# An antibody interface on a LuxR-type helix-turn-helix domain

The target is an HTH luxR-type domain-containing protein from Burkholderiaceae, possibly represented here by a single domain. The site is a helical face bordered by loops, including the C-terminal tail. The binder is an antibody Fv. All structures and binding effects described here are computed, not measured.

Target sequence: MHVGNSTGRHRPKALPSVHSPPAKASLSARELTIAQLVISGRSSKEIAKALAISPATVRKHRENIFRRVGVHSAVQLSVWWSQP

Starting Fv: VH: QVQLLESGAVLARPGTSVKISCKASGFTFTRYGMHWVKQRPGQGLEWIGGNYIRFGKVMYDPKFQGRVTITADTSTSTVFMELSSLRSEDTAVYYCARGNIFGLDYWGQGTLVTVSS VL: DIQMTQSPSSLSASVGDRVTITCKASQDILNFLSWYQQKPEKAPKSLIYYADRLADGVPSRFSGSGSGTDYTLTISSLQPEDFATYYCLQNLDLLLTFGGGTKVEIK

Numbering is sequential along each chain. Antibody residues are labelled heavy-chain or light-chain, and all others belong to the target. Each mutant is made from, and compared with, the incumbent: the best design so far.

## The heavy-chain loops and the target's tryptophans

Heavy-chain Ile101Pro/light-chain Ser34Arg replaces an isoleucine lying against Gln36, Ile39 and Trp81, and a serine without steady contact. The mutant is a poorer predicted binder than the starting design. No reliable pose emerges; proline may distort CDR-H3, or arginine may crowd its surroundings.

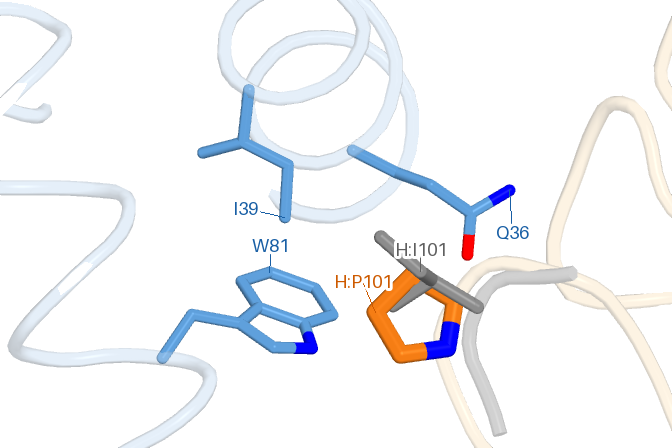
Heavy-chain Ile101Pro beside Gln36, Ile39 and Trp81, with the old side chain gray, the new one orange and target residues blue. Throughout, dashed lines are the polar contacts of just the one model drawn; some don't hold up in repeat predictions, and the text doesn't count them.

Heavy-chain Phe102Lys/light-chain Tyr49Arg alters two residues that have no lasting hold on the target. Predicted binding is essentially unchanged, and the incumbent stays. Neither new side chain engages the target, which probably explains why the charges are tolerated.

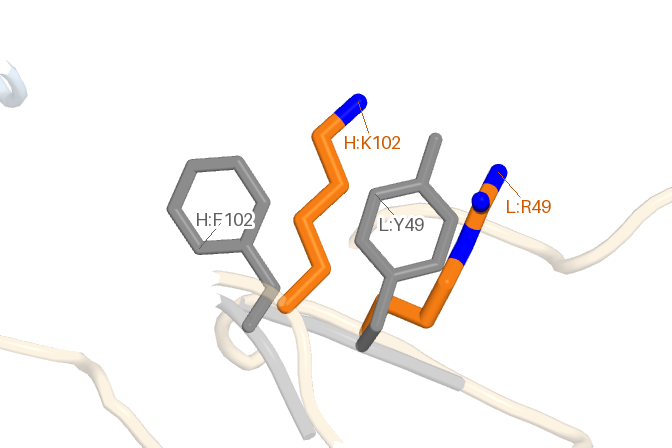
Heavy-chain Phe102Lys/light-chain Tyr49Arg, overlaid, with no target residue near enough to draw.

In heavy-chain Thr30Ser/Arg54Ala, the threonine only grazes Pro84, whereas the arginine packs against Gln83 and the like-charged Lys24 and hydrogen-bonds to the backbone of Trp80, Trp81 and Gln83. The pair is predicted to impair binding. The pose shifts, the serine makes no steady contact and the alanine just reaches Trp80, so the lost hydrogen bonds seem to go uncompensated.

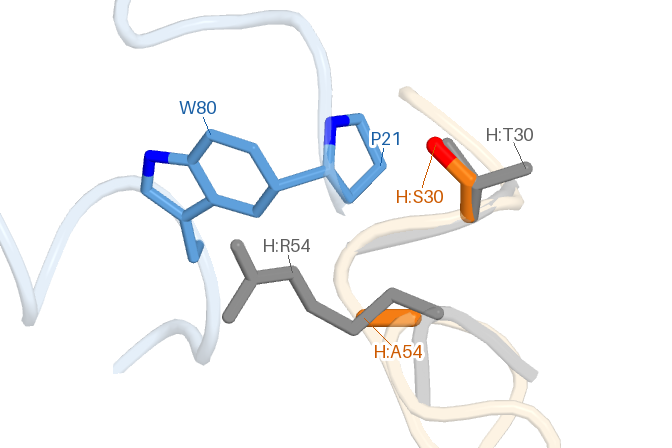
Heavy-chain Thr30Ser/Arg54Ala, overlaid, near Pro21 and Trp80.

Heavy-chain Thr30Leu/Phe55Val changes the same threonine and a phenylalanine nestled among Lys24, Leu32, Trp80 and Trp81. This is computed to be strongly unfavorable, with no dependable pose. Valine may be too small for that largely hydrophobic pocket, although the leucine could contribute.

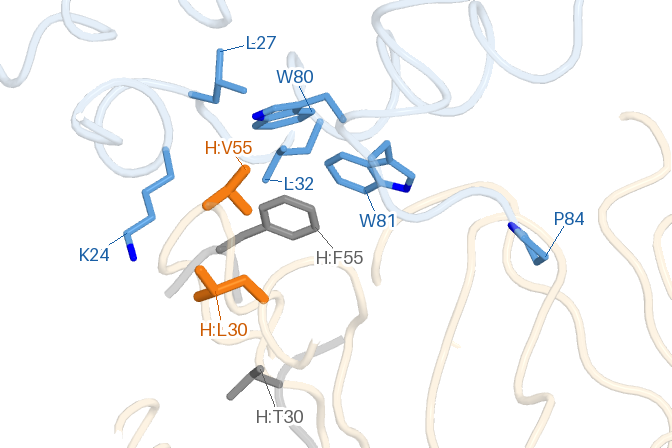
Heavy-chain Thr30Leu/Phe55Val with Lys24, Leu32, Trp80, Trp81 and Pro84.

Heavy-chain Phe55Trp/Asp105Trp enlarges that ring and replaces an aspartate with no steady contact. The mutant is predicted to bind much worse. It cannot be placed confidently, leaving open whether the pocket is overfilled or CDR-H3 is disturbed.

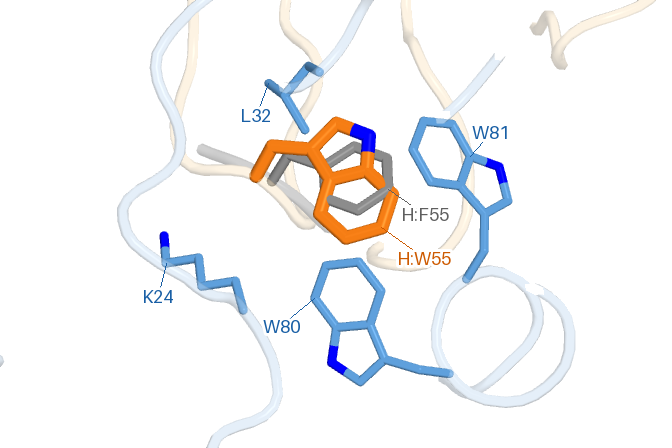
Heavy-chain Phe55Trp beside Lys24, Leu32, Trp80 and Trp81.

## CDR-H2 and the contacts along the helix

Heavy-chain Arg54Ala/light-chain Asp93Leu again removes the arginine bonded to the target's tail, now along with an aspartate resting on Thr33. The mutant is a better predicted binder and becomes the incumbent. In a shifted pose, the alanine packs on Trp80, the leucine on Thr33, and heavy-chain Tyr52 on Trp81, while heavy-chain Arg31 forms a main-chain hydrogen bond with Ser82. Relieving repulsion from Lys24 and placing a nonpolar group on the helix may both help, but the alanine's earlier result shows that its context matters.

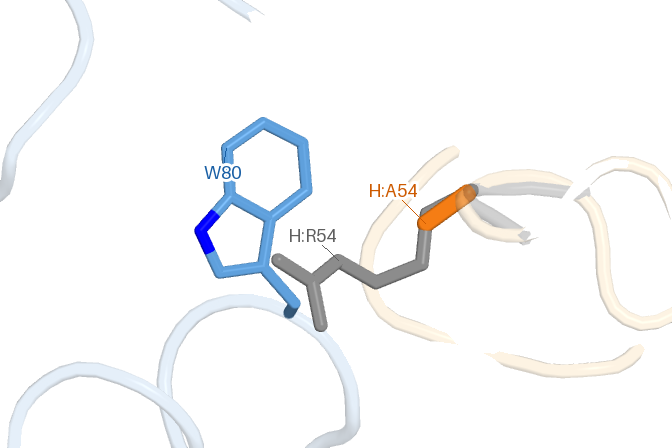
Heavy-chain Arg54Ala, overlaid, beside Trp80.

Heavy-chain Tyr52Trp/Lys57Val replaces the tyrosine now on Trp81 and a lysine lying across Ala29 and Leu32. These replacements are predicted to stabilize the complex, and both are carried forward. The tryptophan spans Leu32 and Trp81, the valine keeps the lysine's partners, and heavy-chain Ala54 gains a main-chain hydrogen bond with Ala25. A broader ring and an uncharged neighbor plausibly suit this hydrophobic surface.

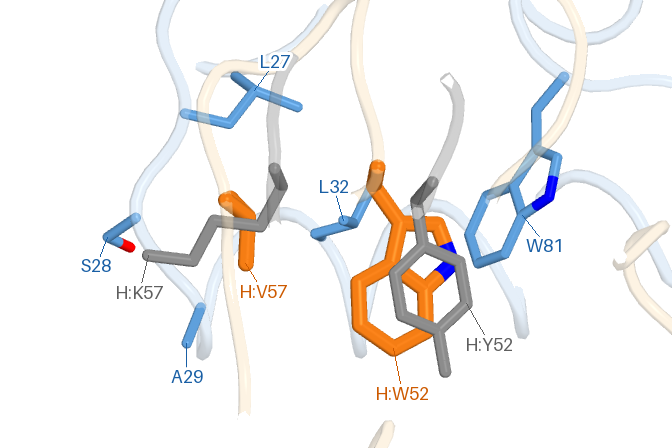
Heavy-chain Tyr52Trp/Lys57Val with Ala29, Leu32 and Trp81.

Heavy-chain Phe55Ile/Ile101Pro alters two well-embedded residues. The phenylalanine now touches Leu27, Leu32, Val69, Trp80 and Trp81; the isoleucine touches Ile39, Ser40, Trp81 and Gln83, with backbone hydrogen bonds to Gln36 and Ser82. The mutant is a far poorer predicted binder. It adopts a different pose, in which the new isoleucine misses both tryptophans and the proline loses the Ser82 bond. Reduced packing and proline's lack of an amide hydrogen are plausible causes.

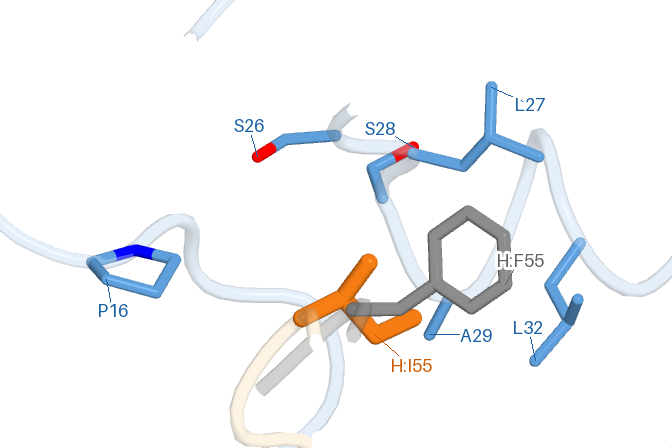
Heavy-chain Phe55Ile, overlaid, near Leu27, Ala29 and Leu32.

Heavy-chain Arg31Phe/Phe102Leu replaces an arginine hydrogen-bonded to the backbone of Val79 and Ser82, and a phenylalanine that has come to rest on Ser40 and Pro84. Binding is predicted to be worse. The new phenylalanine reaches Pro84 but makes neither bond, and the leucine merely brushes Val3. As the pose shifts, heavy-chain Trp52 also leaves Trp81, suggesting a looser grip on the tail.

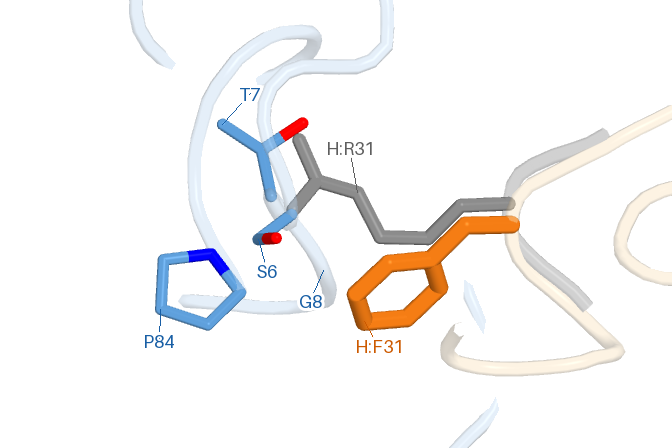
Heavy-chain Arg31Phe, overlaid, near Ser6, Thr7, Gly8 and Pro84.

Heavy-chain Gly56Leu/light-chain Leu92Phe adds bulk at a glycine without steady contact and a leucine that only skims Gln36 and Leu37. The combination is computed to be favorable and becomes the incumbent. The new leucine packs on Ser26 and the phenylalanine on Leu37; heavy-chain Thr30 also reaches Pro22, and light-chain Leu30 packs against Arg42. Both replacements appear to fill unused space, though their contributions cannot be separated.

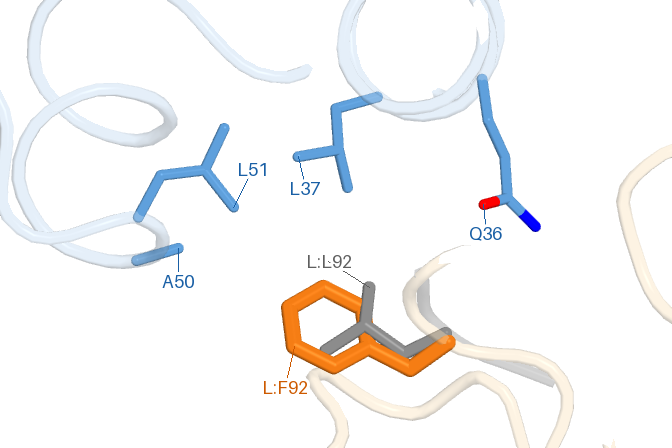
Light-chain Leu92Phe with Gln36, Leu37, Ala50 and Leu51.

Heavy-chain Phe55Leu/light-chain Tyr49Thr replaces the ring among Leu27, Leu32, Trp80 and Trp81, and a framework tyrosine that now lies on Pro84. The pair is predicted to destabilize the complex greatly. The leucine keeps the ring's packing partners but not its main-chain hydrogen bond with Leu27, the threonine loses Pro84, and the pose shifts. Hydrophobicity alone may be insufficient in the pocket, or the tail may need the tyrosine.

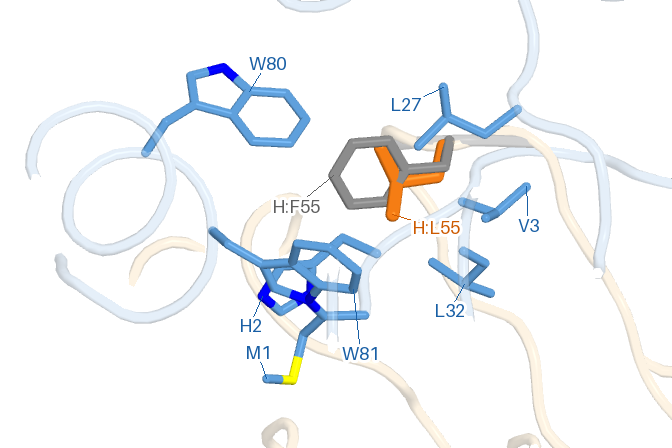
Heavy-chain Phe55Leu, overlaid, with Leu27, Leu32, Trp80 and Trp81.

## The Arg42 edge and the C-terminal tail

Heavy-chain Phe102Tyr/light-chain Leu93Arg changes the ring on Ser40 and Pro84 and a leucine in glancing contact with Thr33, Gln36 and Leu51. The mutant is predicted to bind far worse. Without a trustworthy pose the cause is uncertain, but both replacements add polarity where nonpolar groups may fit better.

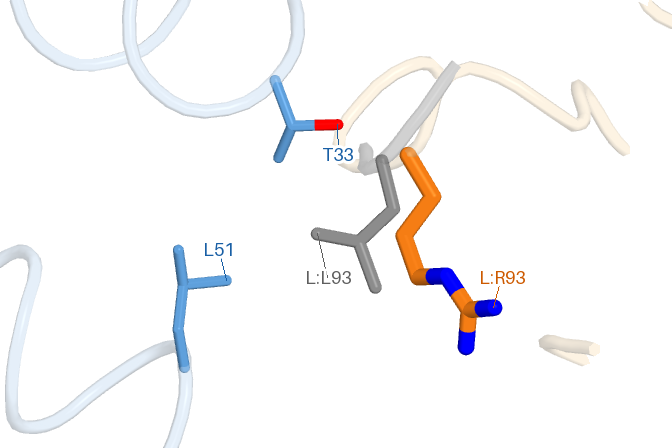
Light-chain Leu93Arg, laid onto the incumbent's pose, near Thr33 and Leu51.

In heavy-chain Ala54Ser/light-chain Leu30Phe, the alanine touches Trp80 and bonds to the Ala25 backbone, while the leucine packs on Arg42 and Ala50 and hydrogen-bonds to Arg42 through its backbone. The replacements are predicted to impair binding severely. The pose shifts and both bonds disappear; the serine hardly touches Ala25, and the phenylalanine trades Ala50 for Leu37. Either position may have little room for a larger group.

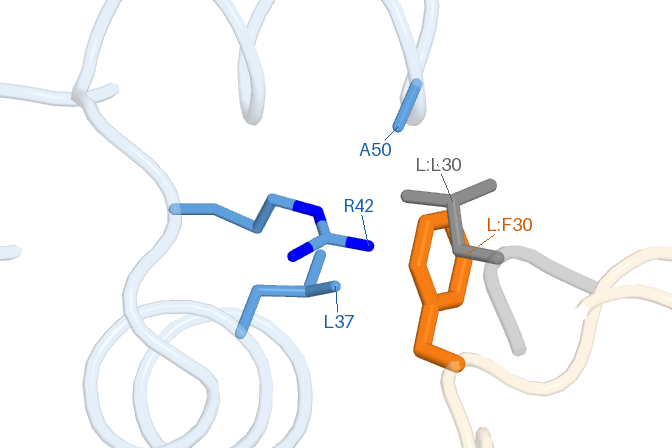
Light-chain Leu30Phe with Leu37, Arg42 and Ala50.

Heavy-chain Arg31Ser/light-chain Asn31Asp replaces the arginine bonded to Val79 and Ser82, and an asparagine just within reach of Arg42. The effect is computed to be roughly neutral, so neither is retained. The serine preserves both hydrogen bonds, suggesting that a positive charge is unnecessary here. The aspartate forms a salt bridge with Arg42, perhaps offset by lost packing on Val79 and Gln83.

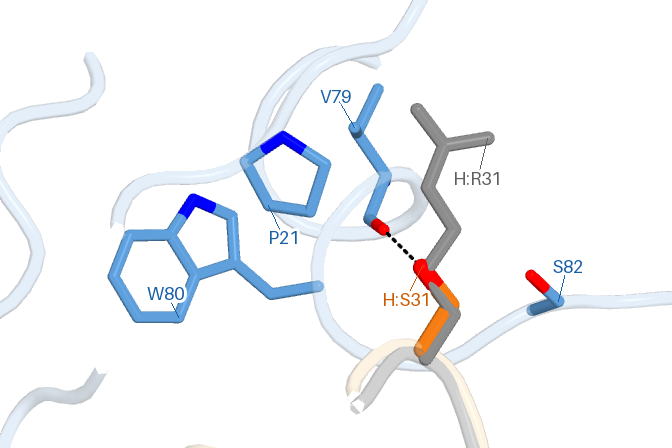
Heavy-chain Arg31Ser with Val79, Trp80 and Ser82.

Heavy-chain Arg31Tyr/light-chain Leu30Tyr puts rings in place of that arginine and the leucine on Arg42 and Ala50. This mutant is a much poorer predicted binder. In the shifted pose, the heavy-chain tyrosine has no steady contact, and the light-chain tyrosine touches Leu37 and Arg42 without the backbone bond. As with phenylalanine at each position, ring bulk may disrupt the hydrogen-bond geometry.

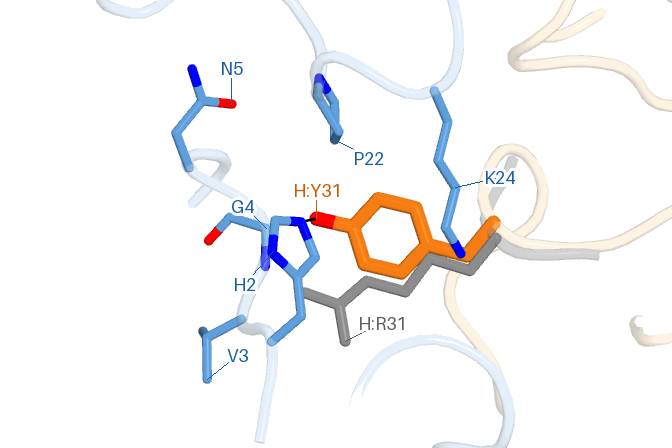
Heavy-chain Arg31Tyr, overlaid, near His2, Val3, Pro22 and Lys24.

## The aromatic pocket and its surroundings

Heavy-chain Phe55Tyr/Ile101Leu adds a hydroxyl to the ring between Leu27, Leu32 and the tryptophans, and rebranches the isoleucine spanning Ile39, Ser40, Trp81 and Gln83. Conservative as they are, these replacements are computed to be highly unfavorable. The pose shifts; the tyrosine loses Trp80 and the Leu27 bond, and the leucine loses Ser40, Gln83 and the Ser82 bond. Exact shape appears to matter at one or both positions.

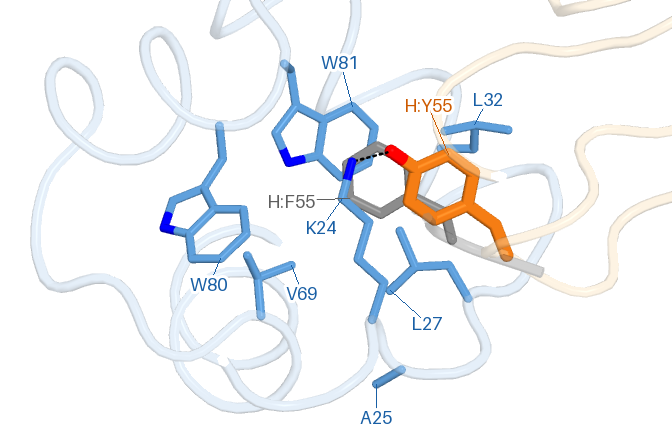
Heavy-chain Phe55Tyr with Leu27, Leu32, Val69, Trp80 and Trp81.

Heavy-chain Phe55Trp/Phe102Gln changes both the pocket ring and the ring on Ser40 and Pro84. The mutant is predicted to destabilize the complex markedly. The tryptophan keeps the packing partners and adds Val69, yet loses the Leu27 bond as the pose shifts, while the glutamine makes no lasting contact. The larger ring may push its loop out of register, and the tail loses a support.

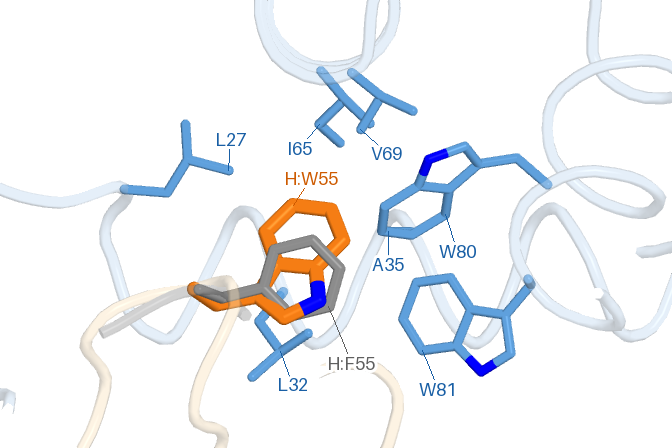
Heavy-chain Phe55Trp, overlaid, with Leu27, Leu32, Val69, Trp80 and Trp81.

Heavy-chain Tyr32Val/light-chain Tyr50Phe replaces one tyrosine packed on Ser82 and another hydrogen-bonded to Arg42. Binding is predicted to be far worse. The valine no longer holds the target, the phenylalanine lies on Ser40 with no bond to Arg42, and heavy-chain Arg31 loses its bonds to Val79 and Ser82. The missing ring, the missing hydroxyl or both could be responsible.

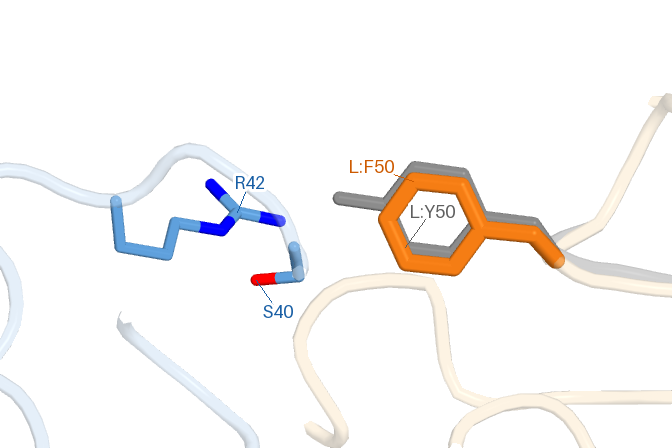
Light-chain Tyr50Phe with Ser40 and Arg42.

## What the target wants from a binder

The best design carries heavy-chain Tyr52Trp/Arg54Ala/Gly56Leu/Lys57Val and light-chain Leu92Phe/Asp93Leu. It is a far better predicted binder than the starting Fv, with a confidently modelled interface.

Final Fv: VH: QVQLLESGAVLARPGTSVKISCKASGFTFTRYGMHWVKQRPGQGLEWIGGNWIAFLVVMYDPKFQGRVTITADTSTSTVFMELSSLRSEDTAVYYCARGNIFGLDYWGQGTLVTVSS VL: DIQMTQSPSSLSASVGDRVTITCKASQDILNFLSWYQQKPEKAPKSLIYYADRLADGVPSRFSGSGSGTDYTLTISSLQPEDFATYYCLQNFLLLLTFGGGTKVEIK

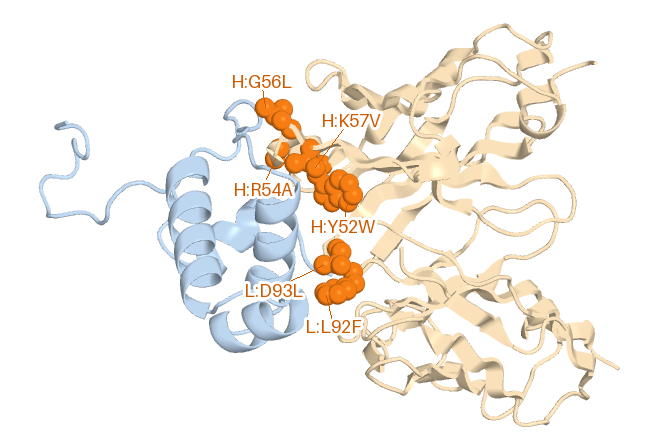
The final complex, with the target pale blue, the binder pale orange and side chains that differ from the start as orange spheres.

Because replacements come in pairs, individual preferences remain inferences. The predictions favor an uncharged, hydrophobic CDR-H2 over Leu27, Ala29, Leu32, Trp80 and Trp81. Heavy-chain Phe55 sits at its center, and every mutant that replaces it is predicted to bind much worse. Around it, they favor heavy-chain Trp52, a small Ala54, and aliphatic Leu56 and Val57.

Along the tail, they favor keeping heavy-chain Ile101, Tyr32 and Phe102, light-chain Tyr49, and a residue at heavy-chain position 31 that preserves the backbone bonds, as arginine and serine do. On the helix, they favor nonpolar light-chain Phe92 and Leu93, with light-chain Leu30 and the hydroxyl of light-chain Tyr50 holding Arg42.

The predictions disfavor rings at heavy-chain position 31 and light-chain position 30, proline or leucine at heavy-chain position 101, and added polarity at heavy-chain position 102 or light-chain position 93 once the tail is engaged. Extra bulk appears useful where it fills free space and leaves the backbone hydrogen bonds intact.